# A Minibinder for a Bacterial Dehydratase

The binder covered a surface of bacterial 3-hydroxyacyl-[acyl-carrier-protein] dehydratase formed by an exposed strand, a helix and a proline-rich loop. Every structure and binding effect described here was predicted by computer, not measured.

Target sequence: MSQDFRQLIPHRPPMLLVDDVLQWGPERIEARRTVRAGDPFVEYGELSDPALIECLAQTIAAGDAQHAREKGGRVVKGFLTGLTNLKFHARAKVGETIELEADCLRRMEGMGLFKAVARVGQRVLAEGTFKLYVDIDYSQSTSR

Starting binder, 71 residues: DRKIEFTSSFELLPDGSKVYTMLYKEDDRWFLIVHVIRPDGSSIFKKLEIPDPRGRTIDVEVGDRDVTVTL

Co-folded model of the target and the binder:
């Protein structure tokens, strides 16, 4: 039975900033976002930097939710607790599709450390190291 | 060299509501987004410009029909 990634993360429009998840796992996630006119963070035809960070954060959240599900749990609380080595190189314009990639560097005690990159084709938009903390509820296990 | 301060969070409340927050600084202005999705599918979306929150507690209270933000 296939599952929509929207069942794993709580975000909904207008704050759902991931359109598709192409590769799905706790160690590596690949997702996409097409920038549209009328999106809440589009100004002067470009997606703003805060929204780009959130695109990457939601990509990572999908990986965390998948990791929790594989262990029979559910993420009930999550925080982006750190951003380091954050670099912005360019912005995406309306009509462009952002490729969102995140790799897990380390997990321990509810904390996860990820290297994340956003790009349009060969043009890198942003990169950085993201630290997330998650609280996982195991009381409602749905093991198959 | 663009300067941004950013955090975001999510919480599942006991009543099944989902609360999403996004807090960021842009050009010396602070913004808080709160998005609440209730079990019946209804939602509340707020984007607020707020005073500098550093050194303060931000309380987000989710009511039956609205959301209250207190600094």
């Amino acid at each position: 039975m296939s599952q929509d990634f929207r069942q794993l993360i709580p975000h909904r429009p207008p704050m759902l900033l991931v359109d598709d998840v192409l590769q799905w796992g706790p160690e590596r996630i690949e997702a996409r976002r097409t920038v549209r006119a009328g999106d809440p963070f589009v100004e002067y035809g470009e997606l703003s930097d805060p929204a780009l960070i959130e695109c990457l954060a939601q990509t990572i959240a999908a990986g965390d939710a998948q990791h929790a599900r594989e262990k029979g749990g559910r993420v009930v609380k999550g925080f982006l607790t750190g951003l380091t080595n954050l670099k912005f190189h360019a912005r995406a314009k309306v009509g462009e599709t952002i490729e969102l990639e995140a790799d897990c560097l380390r997990r321990m005690e509810g904390m996860g450390l990820f290297k994340a990159v956003a790009r349009v084709g060969q043009r890198v938009l942003a990169e950085g190291t993201f630290k997330l903390y998650v609280d996982i509820d195991y009381s409602q296990s749905t093991s198959r | 060299d663009r300067k941004i301060e950013f955090t975001s969070s999510f919480e599942l409340l006991p009543d099944g509501s989902k609360v999403y927050t996004m807090l960021y600084k842009e050009d010396d202005r602070w913004f808080l987004i709160v998005h609440v999705i209730r079990p019946d599918g209804s939602s509340i979306f707020k984007k607020l410009e707020i005073p500098d929150p550093r050194g303060r507690t931000i309380d987000v209270e989710v009511g039956d029909r609205d959301v209250t933000v207190t600094l």

The binder's first strand paired with the target's backbone at Val76, Gly78 and Leu80. Its second strand faced the target's helix around Pro50 and Glu54, and its third and fourth met the target's loop from Arg12 to Met15. Each design was made from the best one so far, called the incumbent.

## The paired strand and the sheet beside it

The first design, combining Arg2Leu, Ser8Trp, Phe10Tyr and Met22Asn, was a large predicted regression from the incumbent. Binder Ser8 had hydrogen-bonded to target Glu54, binder Phe10 had lain against target Pro10 and Val75, and binder Met22 had covered target Phe41 and Pro50. No reliable pose emerged. Crowding by tryptophan or the loss of a nonpolar contact may have contributed.

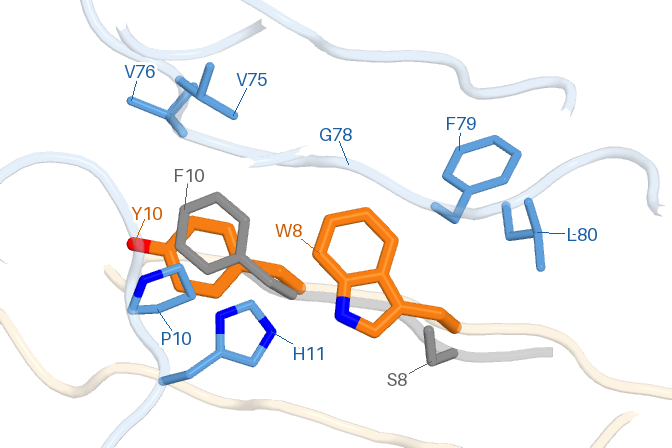
Phe10Tyr and Ser8Trp near target Pro10, Val75 and Leu80, with old side chains gray, new ones orange and target residues blue. The close-ups each come from a single predicted structure, whose polar contacts are dashed; the discussion ignores those that don't recur across predictions.

The computed outcome of Arg2Phe, Thr7Trp, Tyr24Phe and His35Phe was a large loss in target engagement. Binder Phe2 reached target Phe88 but gave up arginine's salt bridge to target Asp49, while binder Trp7 lost threonine's hydrogen bond to the backbone of target Leu80. Binder residue 35 shifted from target Arg12 toward Pro13 and Pro14. The new contacts apparently did not repay those surrendered.

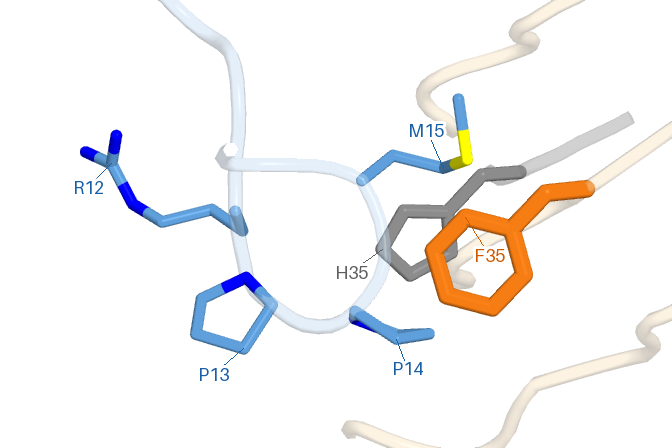
His35Phe beside target Arg12, Pro13, Pro14 and Met15.

As far as predicted binding went, Lys3Glu was neutral. Neither side chain at this binder loop position made lasting contact with the target, which probably explained why reversing the charge mattered little.

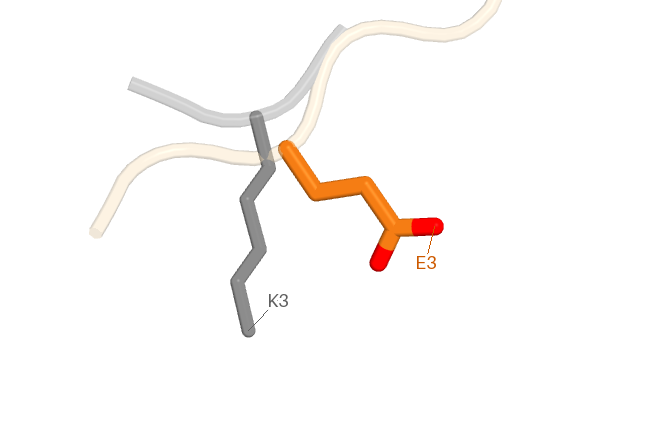
Lys3Glu, with no target residue near enough to draw.

Engineered into the incumbent, Met22Phe and Phe45Glu greatly loosened modelled binding and left the pose uncertain. A rigid ring replaced flexible methionine against target Phe41, Pro50 and Glu54, and a charge replaced the ring covering target Pro14 and Met15. Either poor fit or the cost of burying a carboxylate could have been responsible.

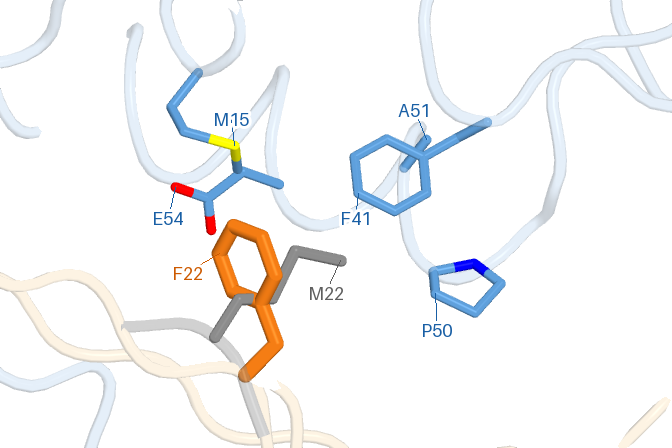
Met22Phe among target Met15, Phe41, Pro50 and Glu54.

The Ile37Trp design had a predicted affinity similar to the incumbent's. Both side chains rested on target Arg12 from the binder's third strand, and the larger ring found no additional partner.

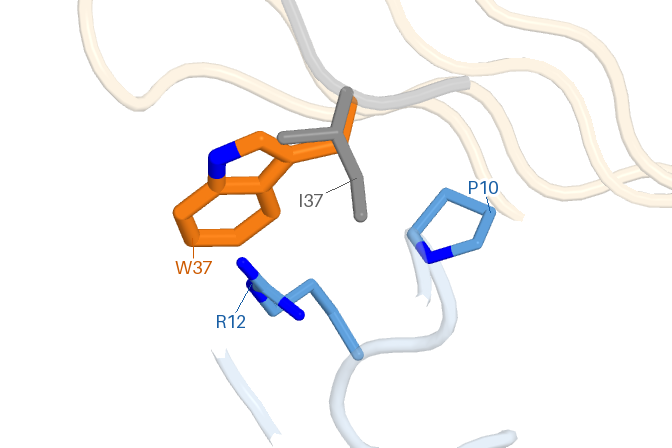
Ile37Trp near target Pro10 and Arg12.

After Thr7Val, Ser8Leu, Glu11Trp and Tyr24Gly, predicted binding deteriorated sharply. These replacements removed the hydroxyls that had bonded to target Leu80 and Glu54, the charge paired with target Lys77, and the ring on target Pro50. The binder could not be placed with confidence, and no single loss could be blamed.

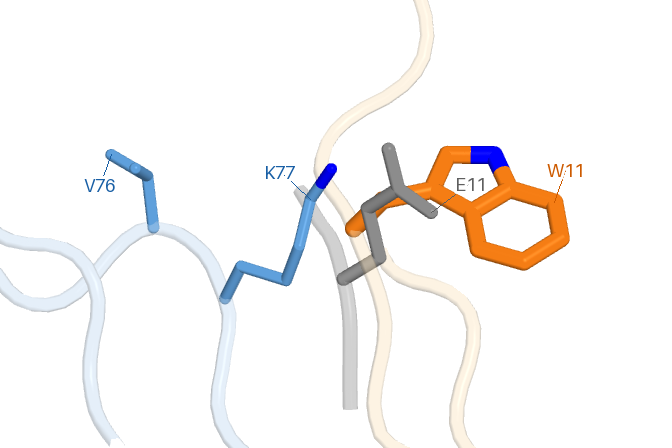
Glu11Trp near target Val76 and Lys77, with the variant laid onto the earlier pose.

## The helix face and its margins

Against the target, Arg2Gln brought no appreciable predicted change from the incumbent. Arginine in this binder loop had paired with target Asp49 but also sat near the like charge of target Arg91. Glutamine engaged neither, so the lost attraction and relieved repulsion may have offset each other.

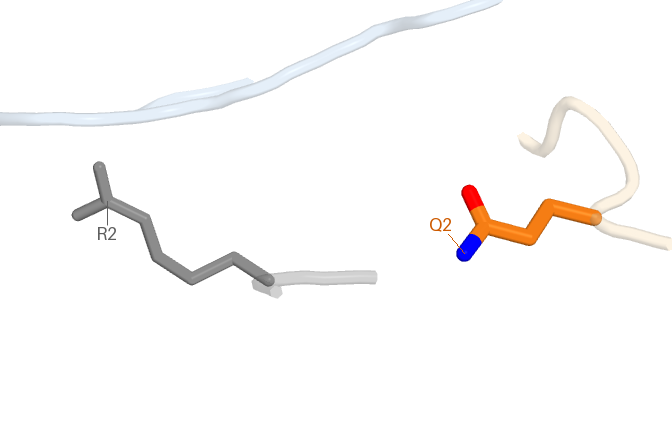
Arg2Gln, with the old binder laid onto the new pose and no target residue near enough to draw.

The predicted outcome of Phe6Trp, Met22Ile, Tyr24Asp and Phe45Val was a large loss of engagement. Binder Phe6 had nestled among target Pro50, Ile53, Glu54, Leu80 and Leu83, where tryptophan may have been too large. Aspartate also seemed a poor partner for nonpolar target Pro50, but without a dependable pose both explanations remained tentative.

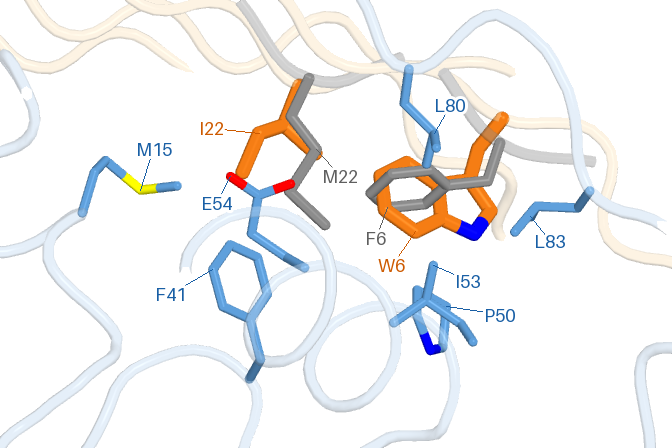
Met22Ile and Phe6Trp near target Phe41, Pro50, Ile53 and Leu80.

For modelled binding, Tyr24Ala was detrimental. Alanine still touched target Pro50, but neighboring binder Met22 no longer did, and the salt bridge from binder Glu11 to target Lys77 disappeared. The tyrosine probably helped seat the second strand against the helix.

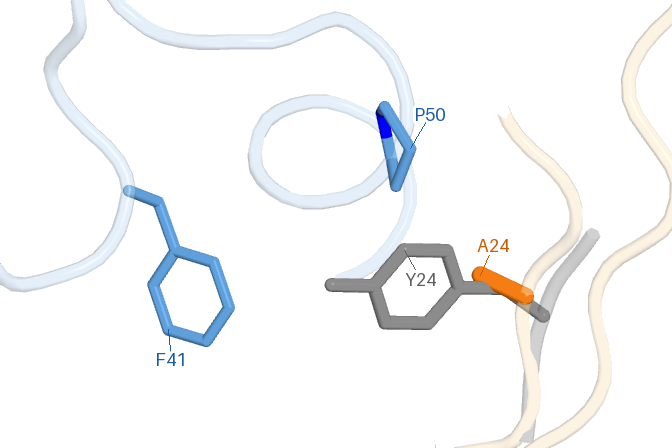
Tyr24Ala beside target Phe41 and Pro50.

## The proline-rich loop and neighboring sites

Introduced into the incumbent, His35Leu loosened predicted binding. Histidine had contacted target Arg12 and Met15, whereas leucine contacted target Pro14 and Met15, and binder Lys18 lost its hold on target Pro10. A flat, polar ring may have suited this partly charged loop better than a branched hydrocarbon.

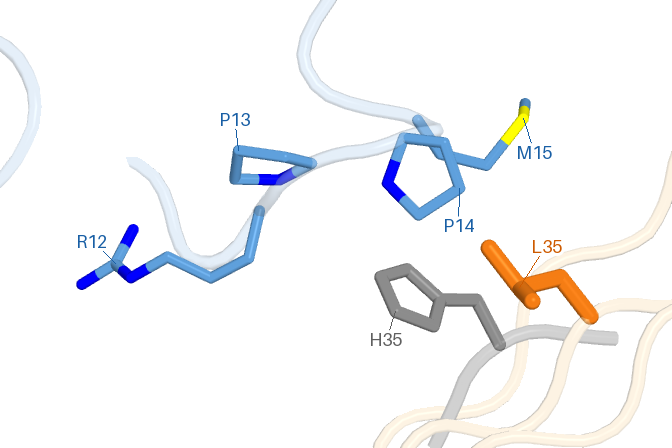
His35Leu beside the target loop from Arg12 to Met15.

The design carrying Glu11Leu and Leu12Arg had a computed affinity similar to the incumbent's. Binder Leu11 still lay against target Lys77, without the salt bridge. The binder's new Arg12 bonded to the backbone of target Val75 but approached positively charged target Arg74, so gains and costs plausibly balanced.

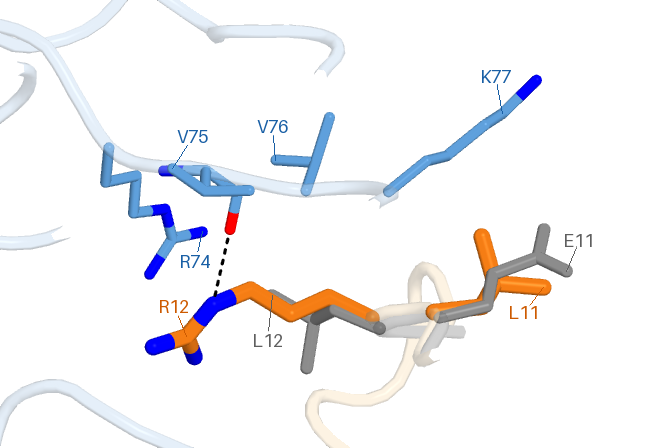
Leu12Arg and Glu11Leu along the target strand from Arg74 to Lys77.

After Ile37Val, predicted binding improved, and this design became the incumbent. Valine, shorter by one carbon, kept the contact with target Arg12. Binder Lys18 now leaned on that arginine too, and binder Phe10 reached target Ala61, although binder Ile4 and Met22 lost some contacts. The sheet may have settled differently. Size alone was an inadequate explanation, since tryptophan had been tolerated here.

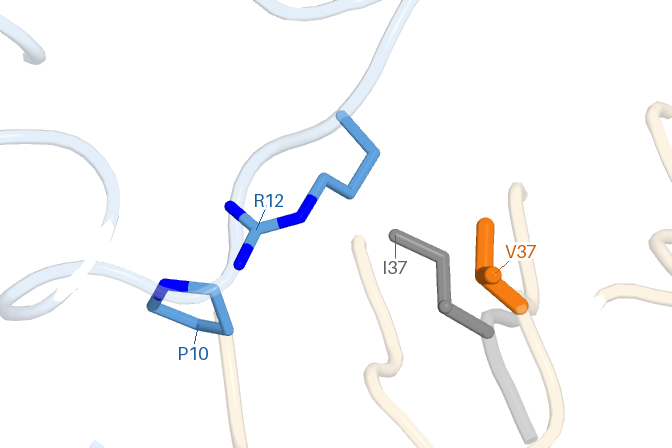
Ile37Val near target Pro10 and Arg12.

Phe6Tyr was a predicted regression from the new incumbent. Tyrosine retained phenylalanine's neighbors and added a hydrogen bond to target Glu54, so the contacts did not explain the loss. Possibly, stripping water from a hydroxyl in this largely nonpolar site cost more than the bond returned.

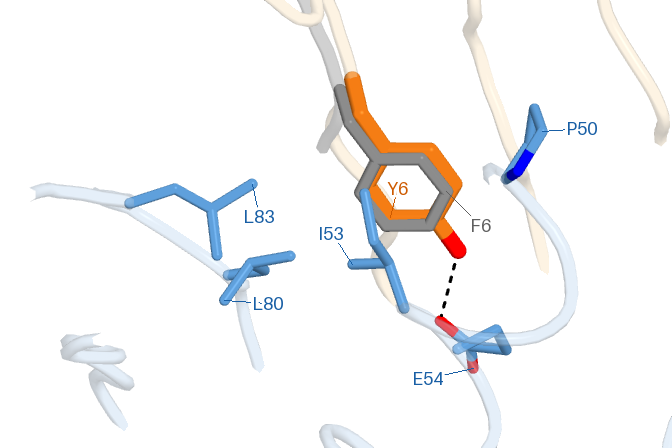
Phe6Tyr among target Pro50, Ile53, Glu54, Leu80 and Leu83.

The computed outcome of Asp1Ser, Glu26Gln, Phe45Leu and Asp59Arg was improved engagement, and all four were carried forward. Binder Glu26, on the second strand, had sat near the like charge of target Glu43, and glutamine turned that encounter into a hydrogen bond. Binder Leu45 still covered target Pro14 and Met15, while binder positions 1 and 59 had no persistent partners on the target. Relief of repulsion was a plausible cause, but no replacement was tested alone.

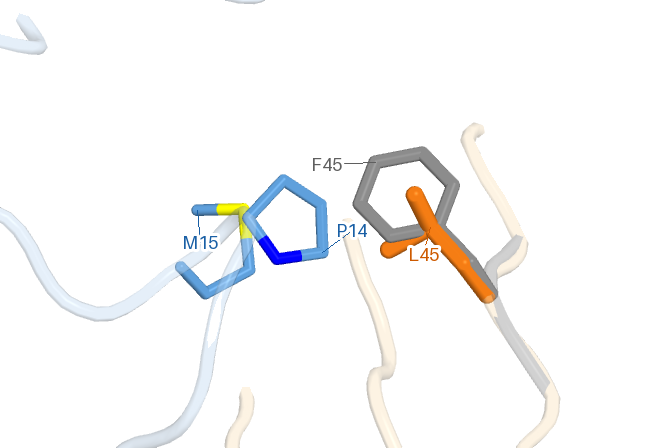
Phe45Leu beside target Pro14 and Met15.

## The edges of the binding surface

As far as predicted binding went, Ser9Pro, Leu12Arg, Tyr24Trp and His35Gln were together strongly detrimental. Binder Trp24 reached target Phe41, and binder Arg12 and Gln35 gained hydrogen bonds to the target's backbone. However, the backbone bond between binder Ser8 and target Leu80 vanished. Proline, which fits regular strands poorly, may have distorted the pairing beside it.

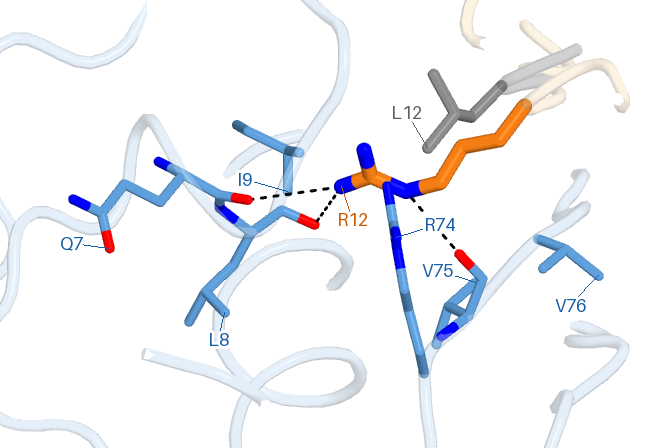
Leu12Arg near target Leu8, Arg74, Val75 and Val76.

Built into the incumbent, Ser43Asp preserved modelled binding. This position on the binder's fourth strand had no stable contact with the target before or after, and the replacement was not kept.

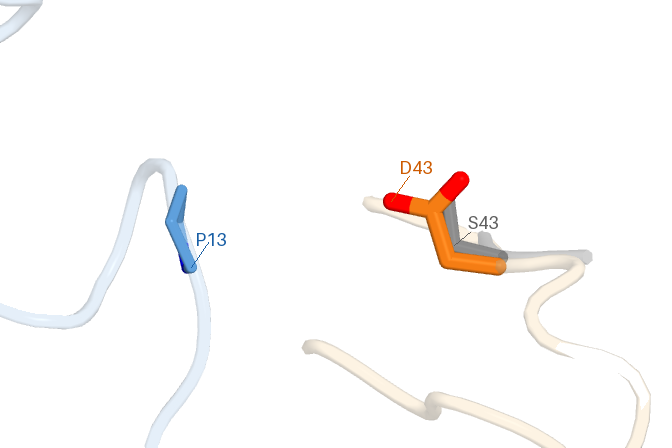
Ser43Asp near target Pro13.

The design pairing Ser17Val with Ser43Asp had a predicted affinity close to the incumbent's. Binder Val17, on the second strand, did not engage the target, and binder Asp43 only grazed target Pro13. Neither was retained.

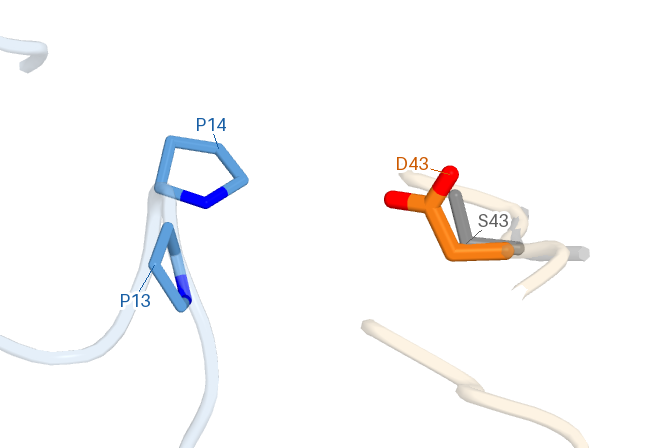
Ser43Asp near target Pro13 and Pro14.

After Phe10Ile, Glu11Gln, Lys18Leu and Tyr24Phe, computed binding deteriorated greatly. Binder Ile10 kept the backbone bond to target Gly78 and still touched target Pro10 and His11, but lost the ring's packing against target Ala61, Val75, Lys77 and Gly78. The other replaced positions kept their packing partners, making the missing ring a likely, though unisolated, cause.

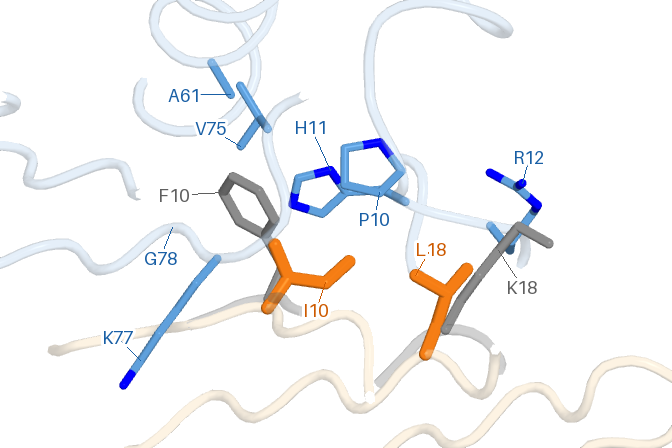
Phe10Ile and Lys18Leu near target Pro10, Arg12, Ala61 and Val75.

Ile4Lys with Gln26Met was a predicted improvement on the incumbent, and both were kept. In the binder's loop, Ile4 had touched target Ile53, Leu86 and Phe88, whereas lysine found no lasting partner. Binder Met26 exchanged the hydrogen bond with target Glu43 for packing against target Pro50. Better coverage of that proline may have helped, but the contacts did not fully account for the gain.

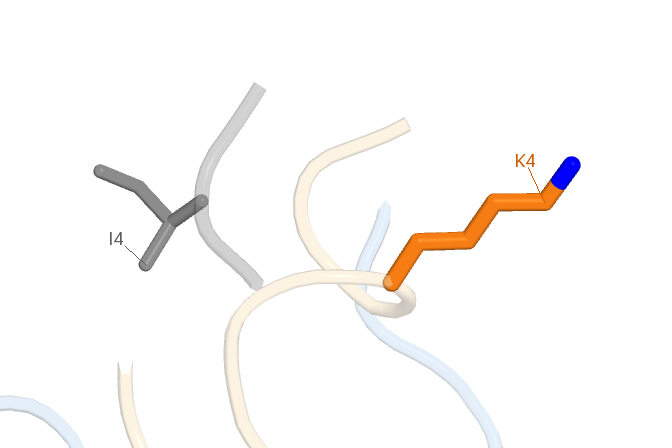
Ile4Lys, with the old binder laid onto the new pose and no target residue near enough to draw.

## The whole interface

The best design carried Asp1Ser, Ile4Lys, Glu26Met, Ile37Val, Phe45Leu and Asp59Arg. It was predicted to bind far better than the starting binder, and its interface was modelled with confidence.

Final sequence: SRKKEFTSSFELLPDGSKVYTMLYKMDDRWFLIVHVVRPDGSSILKKLEIPDPRGRTIRVEVGDRDVTVTL

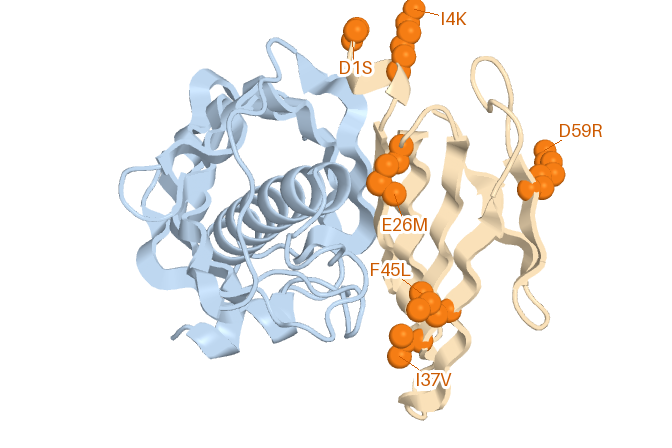
The final complex, with the target pale blue, the binder pale orange and side chains differing from the start as orange spheres.

The predictions favored a first strand that paired without interruption along target Val76, Gly78 and Leu80. Phenylalanines at binder positions 6 and 10 supplied broad packing, while the hydroxyls of binder Ser8 and Tyr20 bonded to target Glu54. Around target Phe41 and Pro50, the favored binder presented Met22, Tyr24 and an uncharged residue at position 26. Over the target's proline-rich loop, it presented His35, a compact Val37 and a nonpolar side chain at position 45.

The predictions argued most directly against tyrosine at binder position 6, alanine at 24 and leucine at 35. Less certainly, because they appeared only in combinations, the choices to avoid included bulk at binder position 8, proline at 9, loss of the ring at 10 and a negative charge at 45.